# A nanobody against a Campylobacter lipoprotein carrier

The target was the outer-membrane lipoprotein carrier protein of Campylobacter jejuni subsp. jejuni serotype O:2.

Target sequence: LDLNFNTFSSNFTQIVKSKNSTLSYSGHFILSKDQAYWSYDTPSKKEIYINKNQVTIVEHDLEQVIFSHLDNIPNLNEIFKKASLIDKDKLVAKYDNINYTIKLNQEQIQSISYKDEFENDVIINLNNQIKNPKINSDVFKAKIPQNYDIVR

Starting nanobody, numbered sequentially along the chain: EVQLVESGGGLVQPGGSLRLSCAASGFTISSAQIIGWVRRAPGKGEELVAYLKPRDGSTDYADSVKGRFTISADISKNTAYLQMNSLRVEDTAVYYCAKITTLPFGSAYHWGQGTLVTVSS

Predicted structure:
């Protein structure tokens, strides 16, 4: 089983369970080795562009874009490189002090789960994943409508 | 250009108090998703001791400091604070202010340089 990829895409559902609430999100994502694009459809329309240390979050419901410079951005490809099989359909990885569990179904990724530093339980379920699809690099460039407020 | 500058560390006796400051520039604290304080002690890993979500004002604390530490922010000064009361020897650490953004596969951080707090008699 080889989890390495040059590009990767999938639909997803994401469940974030905190002490007081459970939040459910859905959308799709596209990854390369060092860039990422996330598109959330529910509960609100949001896009996240990651290019090295630059994170751009486009909040369509607020007509707002946030530009952030951040260090230590998590990288799925690096998480996969640290993964070790512990059962026929289950891998674990430790990356940046977070323990990830990767569940497989018929050699595809079924879910990736972890407990974050805020004690939230996060599970990301994948559907319609494609390993190494041909990707137009323009997908990683943020497209910001002129009328949006810019926040730094 | 984004900077976080911590100050207020020093030497204090057990049971004492100290207030740490984190002056932000290059962004506004009110626009951050999360502002947090992380400490590193010799021979120990990182611990997120307190965080604040500026959008709704909510805060939370690690069990080790709950009831003793208080995080706050002064938006007009673009500065976050950590009030540390009833200090113990085990609170000795370098304390870092951080701008934290949650992302789908974990969180991304922008760190300050840290300020040393030493608690000893």
């Amino acid at each position: 089983l080889d989890l390495n990829f040059n590009t990767f895409s999938s639909n997803f559902t994401q469940i974030v369970k905190s002490k007081n609430s459970t939040l459910s999100y859905s959308g799709h994502f596209i990854l390369s080795k060092d860039q990422a694009y996330w598109s959330y459809d529910t509960p609100s329309k949001k896009e996240i562009y990651i290019n090295k240390n630059q994170v751009t979050i486009v909040e369509h419901d607020l007509e707002q874009v946030i530009f952030s410079h951040l260090d230590n951005i998590p990288n799925l490809n690096e998480i996969f490189k640290k993964a070790s099989l512990i059962d026929k359909d289950k891998l674990v990885a430790k990356y940046d002090n977070i323990n990830y569990t990767i569940k497989l179904n018929q050699e595809q990724i079924q879910s990736i789960s972890y407990k974050d530093e805020f004690e939230n339980d996060v599970i990301i379920n994948l559907n319609n994943q494609i390993k190494n699809p041909k990707i137009n690099s323009d997908v990683f460039k943020a497209k910001i409508p002129q009328n949006y407020d810019i926040v730094r | 250009e984004v900077q976080l500058v911590e100050s207020g560390g020093g030497l204090v006796q057990p049971g004492g108090s100290l207030r740490l400051s984190c002056a932000a520039s290059g962004f506004t604290i009110s626009s951050a998703q999360i502002i947090g304080w992380v400490r590193r002690a010799p021979g120990k890993g990182e611990e997120l001791v307190a965080y604040l979500k500026p959008r709704d004002g909510s805060t939370d604390y690690a069990d080790s400091v709950k009831g003793r530490f208080t995080i706050s922010a002064d938006i007009s000064k673009n500065t976050a604070y950590l009030q540390m009361n009833s200090l113990r020897v085990e609170d000795t650490a370098v304390y870092y202010c951080a701008k934290i953004t949650t992302l789908p596969f974990g969180s991304a951080y922008h760190w300050g340089q840290g300020t040393l707090v030493t608690v000893s008699s």

All structures and binding effects described here were predicted by computation, and none was measured.

## CDR1 and CDR2

The first mutant, A32S/K53R, changed a residue in each of the binder's CDR1 and CDR2, neither in steady contact with the target. It ranked far worse than the starting design, which remained the parent sequence. R53 hydrogen-bonded to target N120, but the nanobody shifted and its S31 lost a hydrogen bond to the backbone of target R152. The rearrangement may have cost more than the new bond supplied.

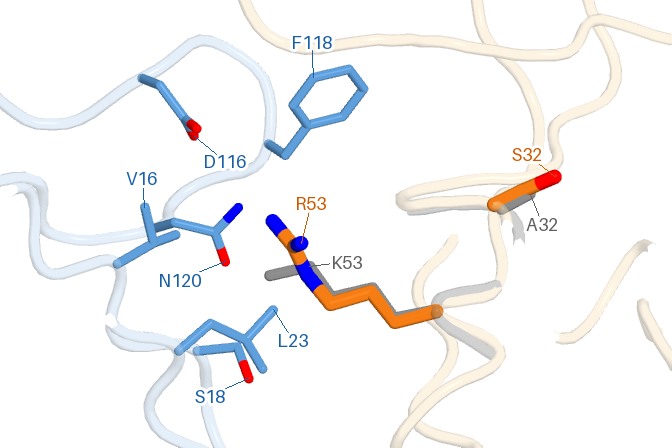
A32S/K53R near target V16, S18, L23, D116, F118 and N120, with the old binder overlaid on the new pose, old side chains gray, new ones orange and target residues blue. Dashes in these pictures mark polar contacts in a single prediction; the discussion ignores those that don't recur across predictions.

T28S/I29L altered CDR1, where T28 grazed target R152 and I29 had no lasting contact. Although both replacements were conservative, the mutant ranked far worse. It could not be placed reliably on the target, leaving no contacts to explain the result.

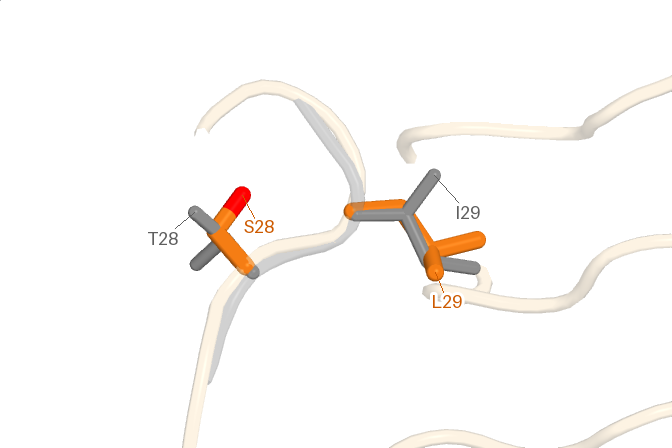
T28S/I29L, with the old binder overlaid on the new pose and no target residue near enough to draw.

K53R was next tested alone, exchanging a lysine without a steady partner for another positive residue. This too ranked far worse. The arginine only brushed target V16, S18, L23 and N120, while the pose shifted and binder K99 lost its hydrogen bond to target S68. The bulkier guanidinium group was perhaps hard to accommodate in this parent sequence.

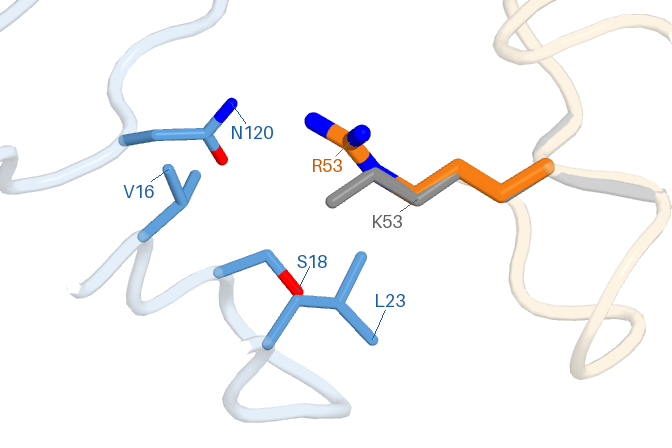
K53R near target V16, S18, L23 and N120, with the old binder overlaid on the new pose.

## CDR3 and its neighboring loops

F27E/Y51V/P104V spanned all three binder loops. F27 had lightly touched target R152, Y51 had rested on target F118, and P104 had lain against target W38 with a backbone hydrogen bond to target Y114. The mutant ranked far worse and had no reliable pose. Losing aromatic surface or proline's rigidity could each have been responsible.

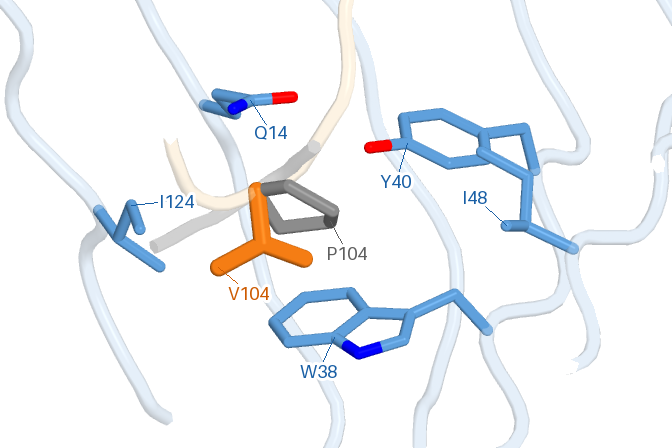
P104V among target Q14, W38, Y40, I48 and I124.

R55S/S107A replaced a CDR2 arginine that skimmed target L62 and Q64, and a CDR3 serine hydrogen-bonded to target E117. It ranked worse than the parent sequence. In a shifted pose, S55 bonded to target S21 and A107 lay against target F118. Alanine lacks the hydroxyl that engaged target E117, a plausible cost, though either replacement could have contributed.

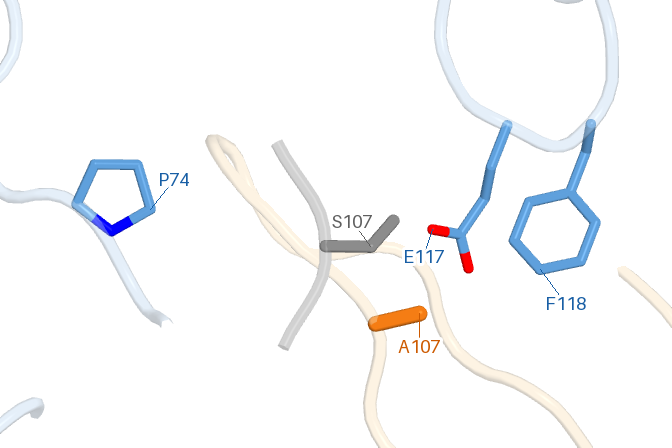
S107A beside target P74, E117 and F118.

In K53R/D56N/T101L, the two CDR2 residues had lacked steady contacts, while T101 in CDR3 had touched target L70. This mutant ranked better and became the parent sequence. L101 reached target V55 and I57 as well as L70, whereas R53 only grazed target F118 and N56 found no stable partner. Leucine plausibly suited these hydrophobic strand residues, but its effect was not isolated. Notably, K53R was tolerated in this combination.

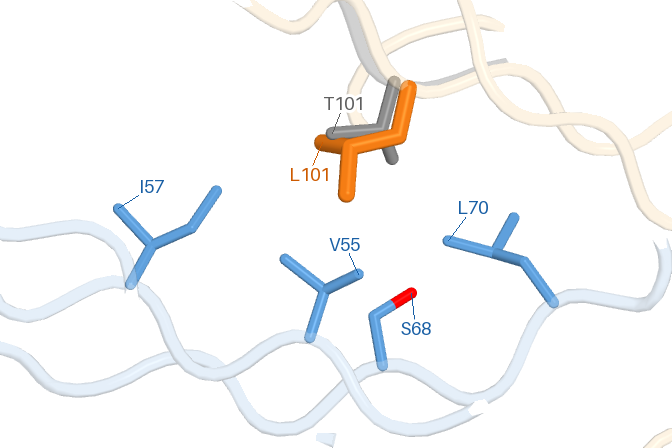
T101L with target V55, I57, S68 and L70.

A32S/L52I changed CDR1 and CDR2 residues that had no persistent target contact. The pair ranked better and was carried forward. Neither new residue engaged the target, but binder T28 gained a backbone-to-backbone hydrogen bond with target R152. An indirect adjustment of loop shape was one possible explanation.

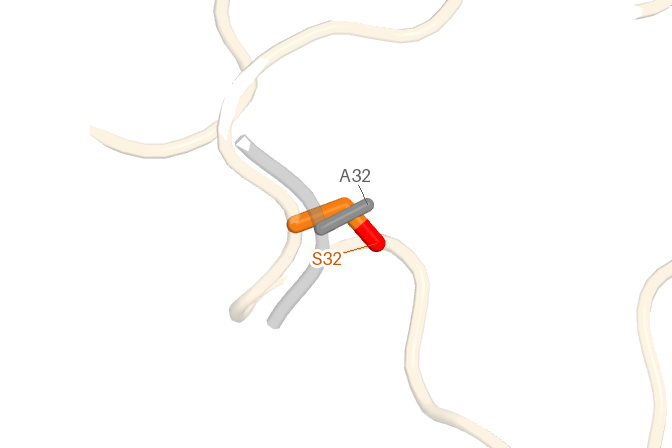
A32S, with no target residue close enough to draw.

L101T/S107A replaced the CDR3 leucine lying on target V55, I57 and L70, and the serine bonded to target E117. The result ranked far worse. T101 kept only target L70, and A107 made just glancing contacts. Reduced hydrophobic coverage and the missing hydrogen bond may both have mattered.

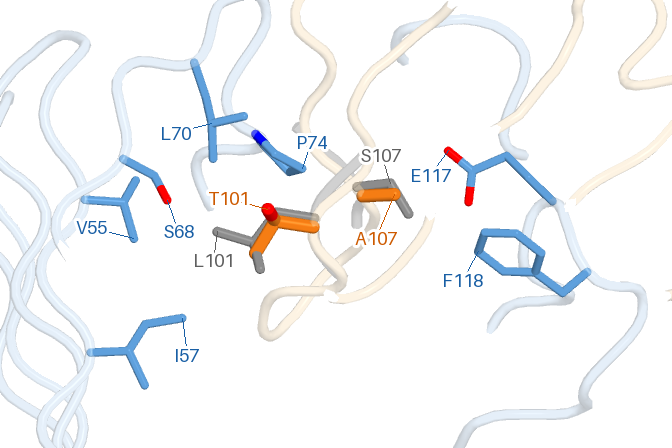
L101T/S107A with target V55, I57, S68, L70, P74, E117 and F118.

F105G/S107A paired the same serine replacement with removal of a CDR3 ring nestled among target residues including W38, L76, I112 and I124. It ranked worse than the parent sequence. G105 made backbone hydrogen bonds to target Y100 and Y114, but had no side chain to fill the pocket, and A107 again lacked the bond to target E117. Either loss could have explained the decline.

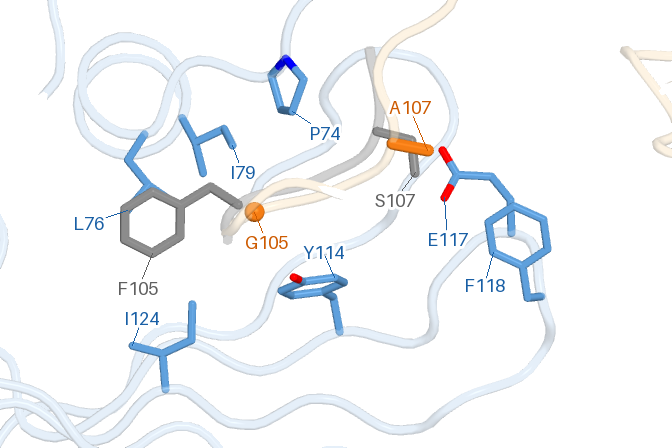
F105G/S107A with target P74, L76, I79, Y114, E117, F118 and I124.

## The hydrophobic contacts

Y51W enlarged the CDR2 aromatic residue resting on target F118. It ranked slightly better and joined the parent sequence. W51 kept the same partner, while binder L101 lost contact with target V55. The broader indole ring may have covered the target's loop phenylalanine a little more fully.

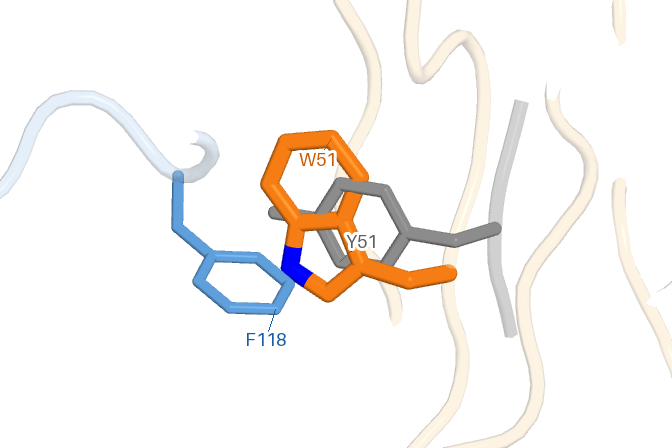
Y51W beside target F118.

F105L put an aliphatic side chain where the binder's ring had contacted target F29, W38, L76, I112 and I124. The mutant ranked slightly worse. Leucine retained target W38, L76 and I112 and the backbone bond to target Y100, but no longer reached target F29 or I124. It probably supplied suitable chemistry with too little volume.

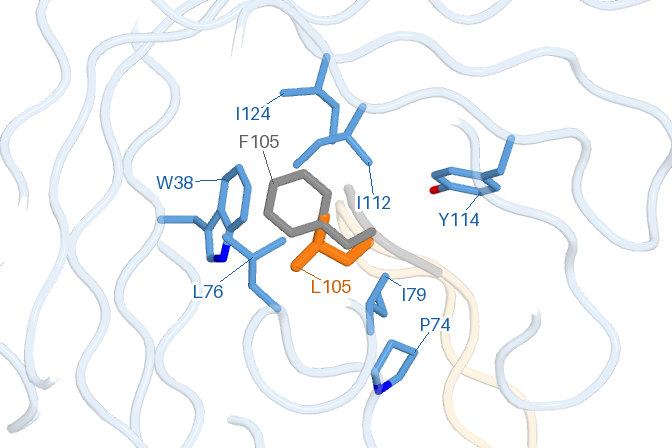
F105L among target W38, P74, L76, I79, I112, Y114 and I124.

L101D placed a carboxylate where the binder's leucine had lain against target I57 and L70. Compared with the parent sequence, it ranked far worse. The hydrophobic contacts disappeared, D101 sat near the negatively charged target E59, and the pose shifted. Charge repulsion probably compounded the loss of packing.

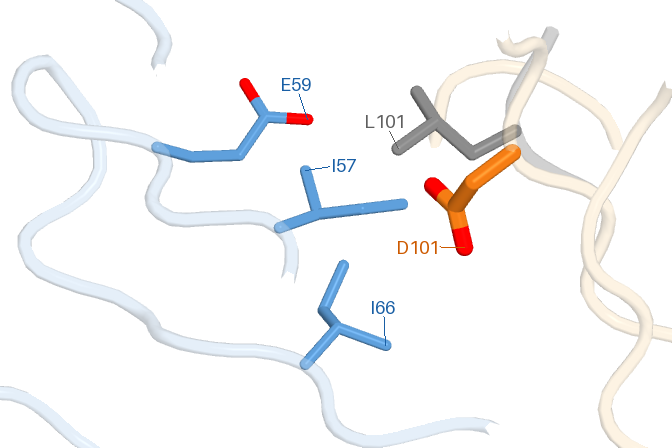
L101D near target I57, E59 and I66, with the old binder overlaid on the new pose.

A108L enlarged a CDR3 alanine tucked against target L70 and I73. It also ranked far worse. L108 contacted target V55 and L70 but lost I73, and binder T28 lost its bonds to target R152. The extra bulk may have disturbed how the loop sat, even though its surroundings were hydrophobic.

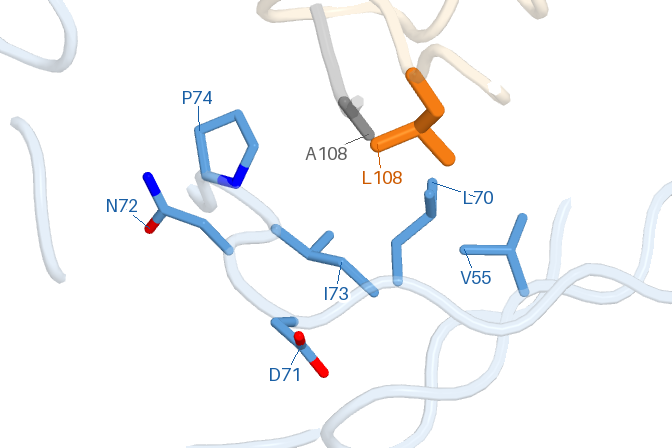
A108L with target V55, L70, D71, N72, I73 and P74.

## The flanks of CDR3 and the target's C-terminus

F27D/K99Y/Y109S changed CDR1 and both flanks of CDR3. F27 had grazed target R152, K99 had hydrogen-bonded to target S68 and H69 while touching L70, and Y109 had bonded to target D71 and E117. The combination ranked far worse. Y99 kept target S68 and L70 but lost H69, while D27 and S109 made only faint contacts. The missing hydrogen bonds were a likely cause, though no single replacement could be blamed.

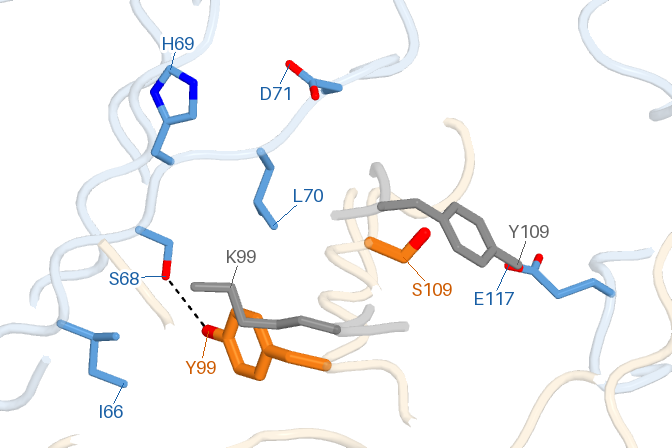
K99Y/Y109S with target I66, S68, H69, L70, D71 and E117.

S31E/W51L replaced the CDR1 serine bonded to the backbone of target R152 and the CDR2 tryptophan on target F118. This mutant ranked far worse. E31 lay against target V151, and both it and binder T28 lacked the earlier bonds to target R152. L51 still touched target F118. A loosened CDR1, a smaller surface at binder position 51, or both may have been responsible.

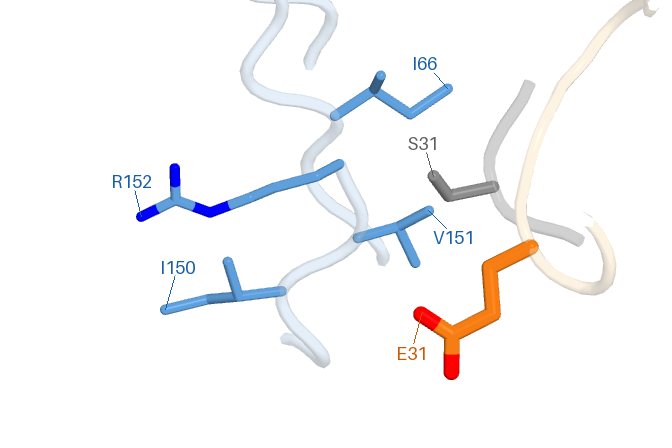
S31E near target I66, I150, V151 and R152.

In T28E/W51Y/R55H, T28 had bonded to the backbone of target R152, W51 had covered target F118, and R55 had formed a salt bridge with target E59 and a hydrogen bond with target Q64. The mutant ranked worse. E28 kept only the backbone-to-backbone bond, Y51 stayed on target F118, and H55 had no steady partner. The lost polar contacts probably added to the small cost expected from restoring tyrosine.

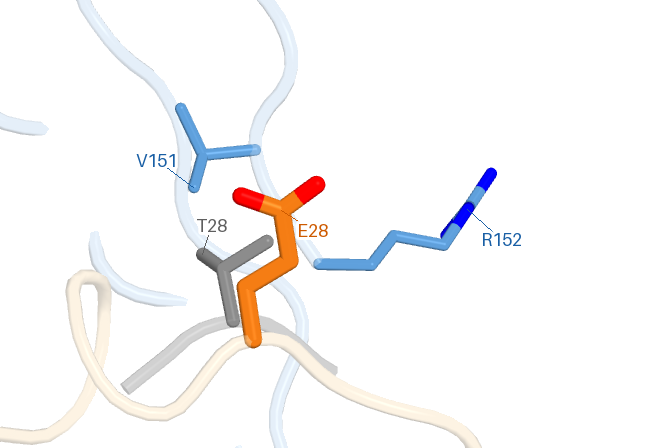
T28E beside target V151 and R152.

I100T/T102Y/Y109H changed two CDR3 residues lying against target F118, plus the tyrosine bonded to target D71 and E117. It ranked far worse than the parent sequence. T100 and Y102 still touched target F118, and Y102 added a hydrogen bond to target N120. H109 kept a bond to target E117 but lost the backbone pairing with target D71. That loss, shared with the mutant containing Y109S, may have mattered, although neither mutant isolated it.

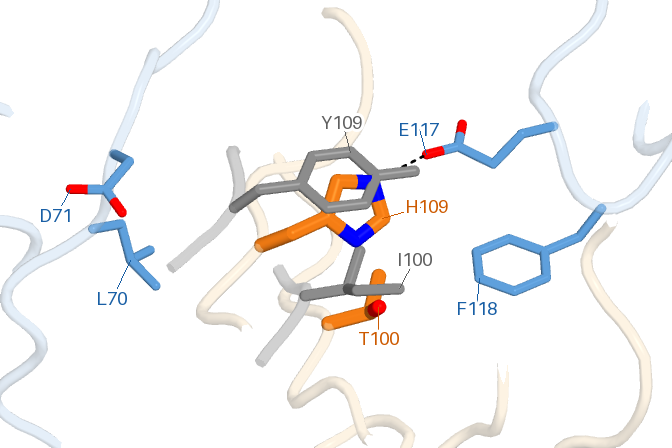
I100T/Y109H with target L70, D71, E117 and F118.

## The interface as a whole

The best design carried A32S/Y51W/L52I/K53R/D56N/T101L. It ranked far better than the starting nanobody, and its interface was predicted with confidence.

Final sequence: EVQLVESGGGLVQPGGSLRLSCAASGFTISSSQIIGWVRRAPGKGEELVAWIRPRNGSTDYADSVKGRFTISADISKNTAYLQMNSLRVEDTAVYYCAKILTLPFGSAYHWGQGTLVTVSS

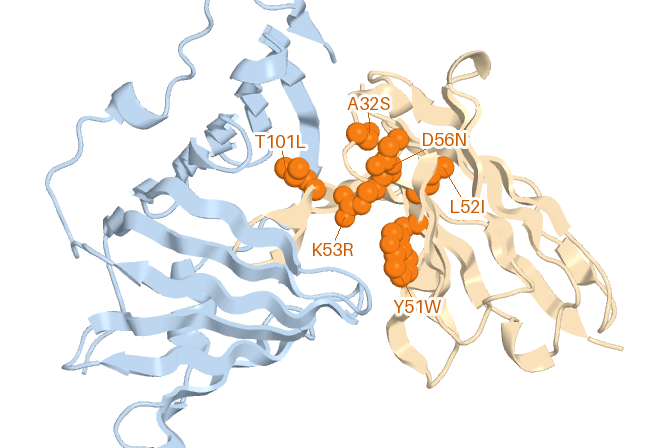
The whole final complex, with the target pale blue, the binder pale orange and side chains that differ from the start shown as orange spheres.

The predictions favored a binder whose CDR3 filled the target's hydrophobic pocket with side chains of matching size. Leucine at 101 suited target I57 and L70, phenylalanine at 105 was slightly preferred to leucine beside target W38, and small alanine at 108 was strongly preferred to leucine. Binder L103 and P104 completed this surface. A second cluster, comprising binder I34, L48, W51, I100 and T102, surrounded target F118, with tryptophan narrowly favored over tyrosine at 51.

The favored designs also kept their polar contacts, although the evidence here came from combined replacements. Binder T28 and S31 offered small hydroxyl groups to the backbone of target R152, R55 paired its positive charge with target E59, K99 bonded to target S68 and H69, and S107 and Y109 engaged target E117. The predictions argued against stripping away these bonds, placing a negative charge at binder position 101, adding bulk at 108, or assuming that a conservative replacement with little target contact would be harmless.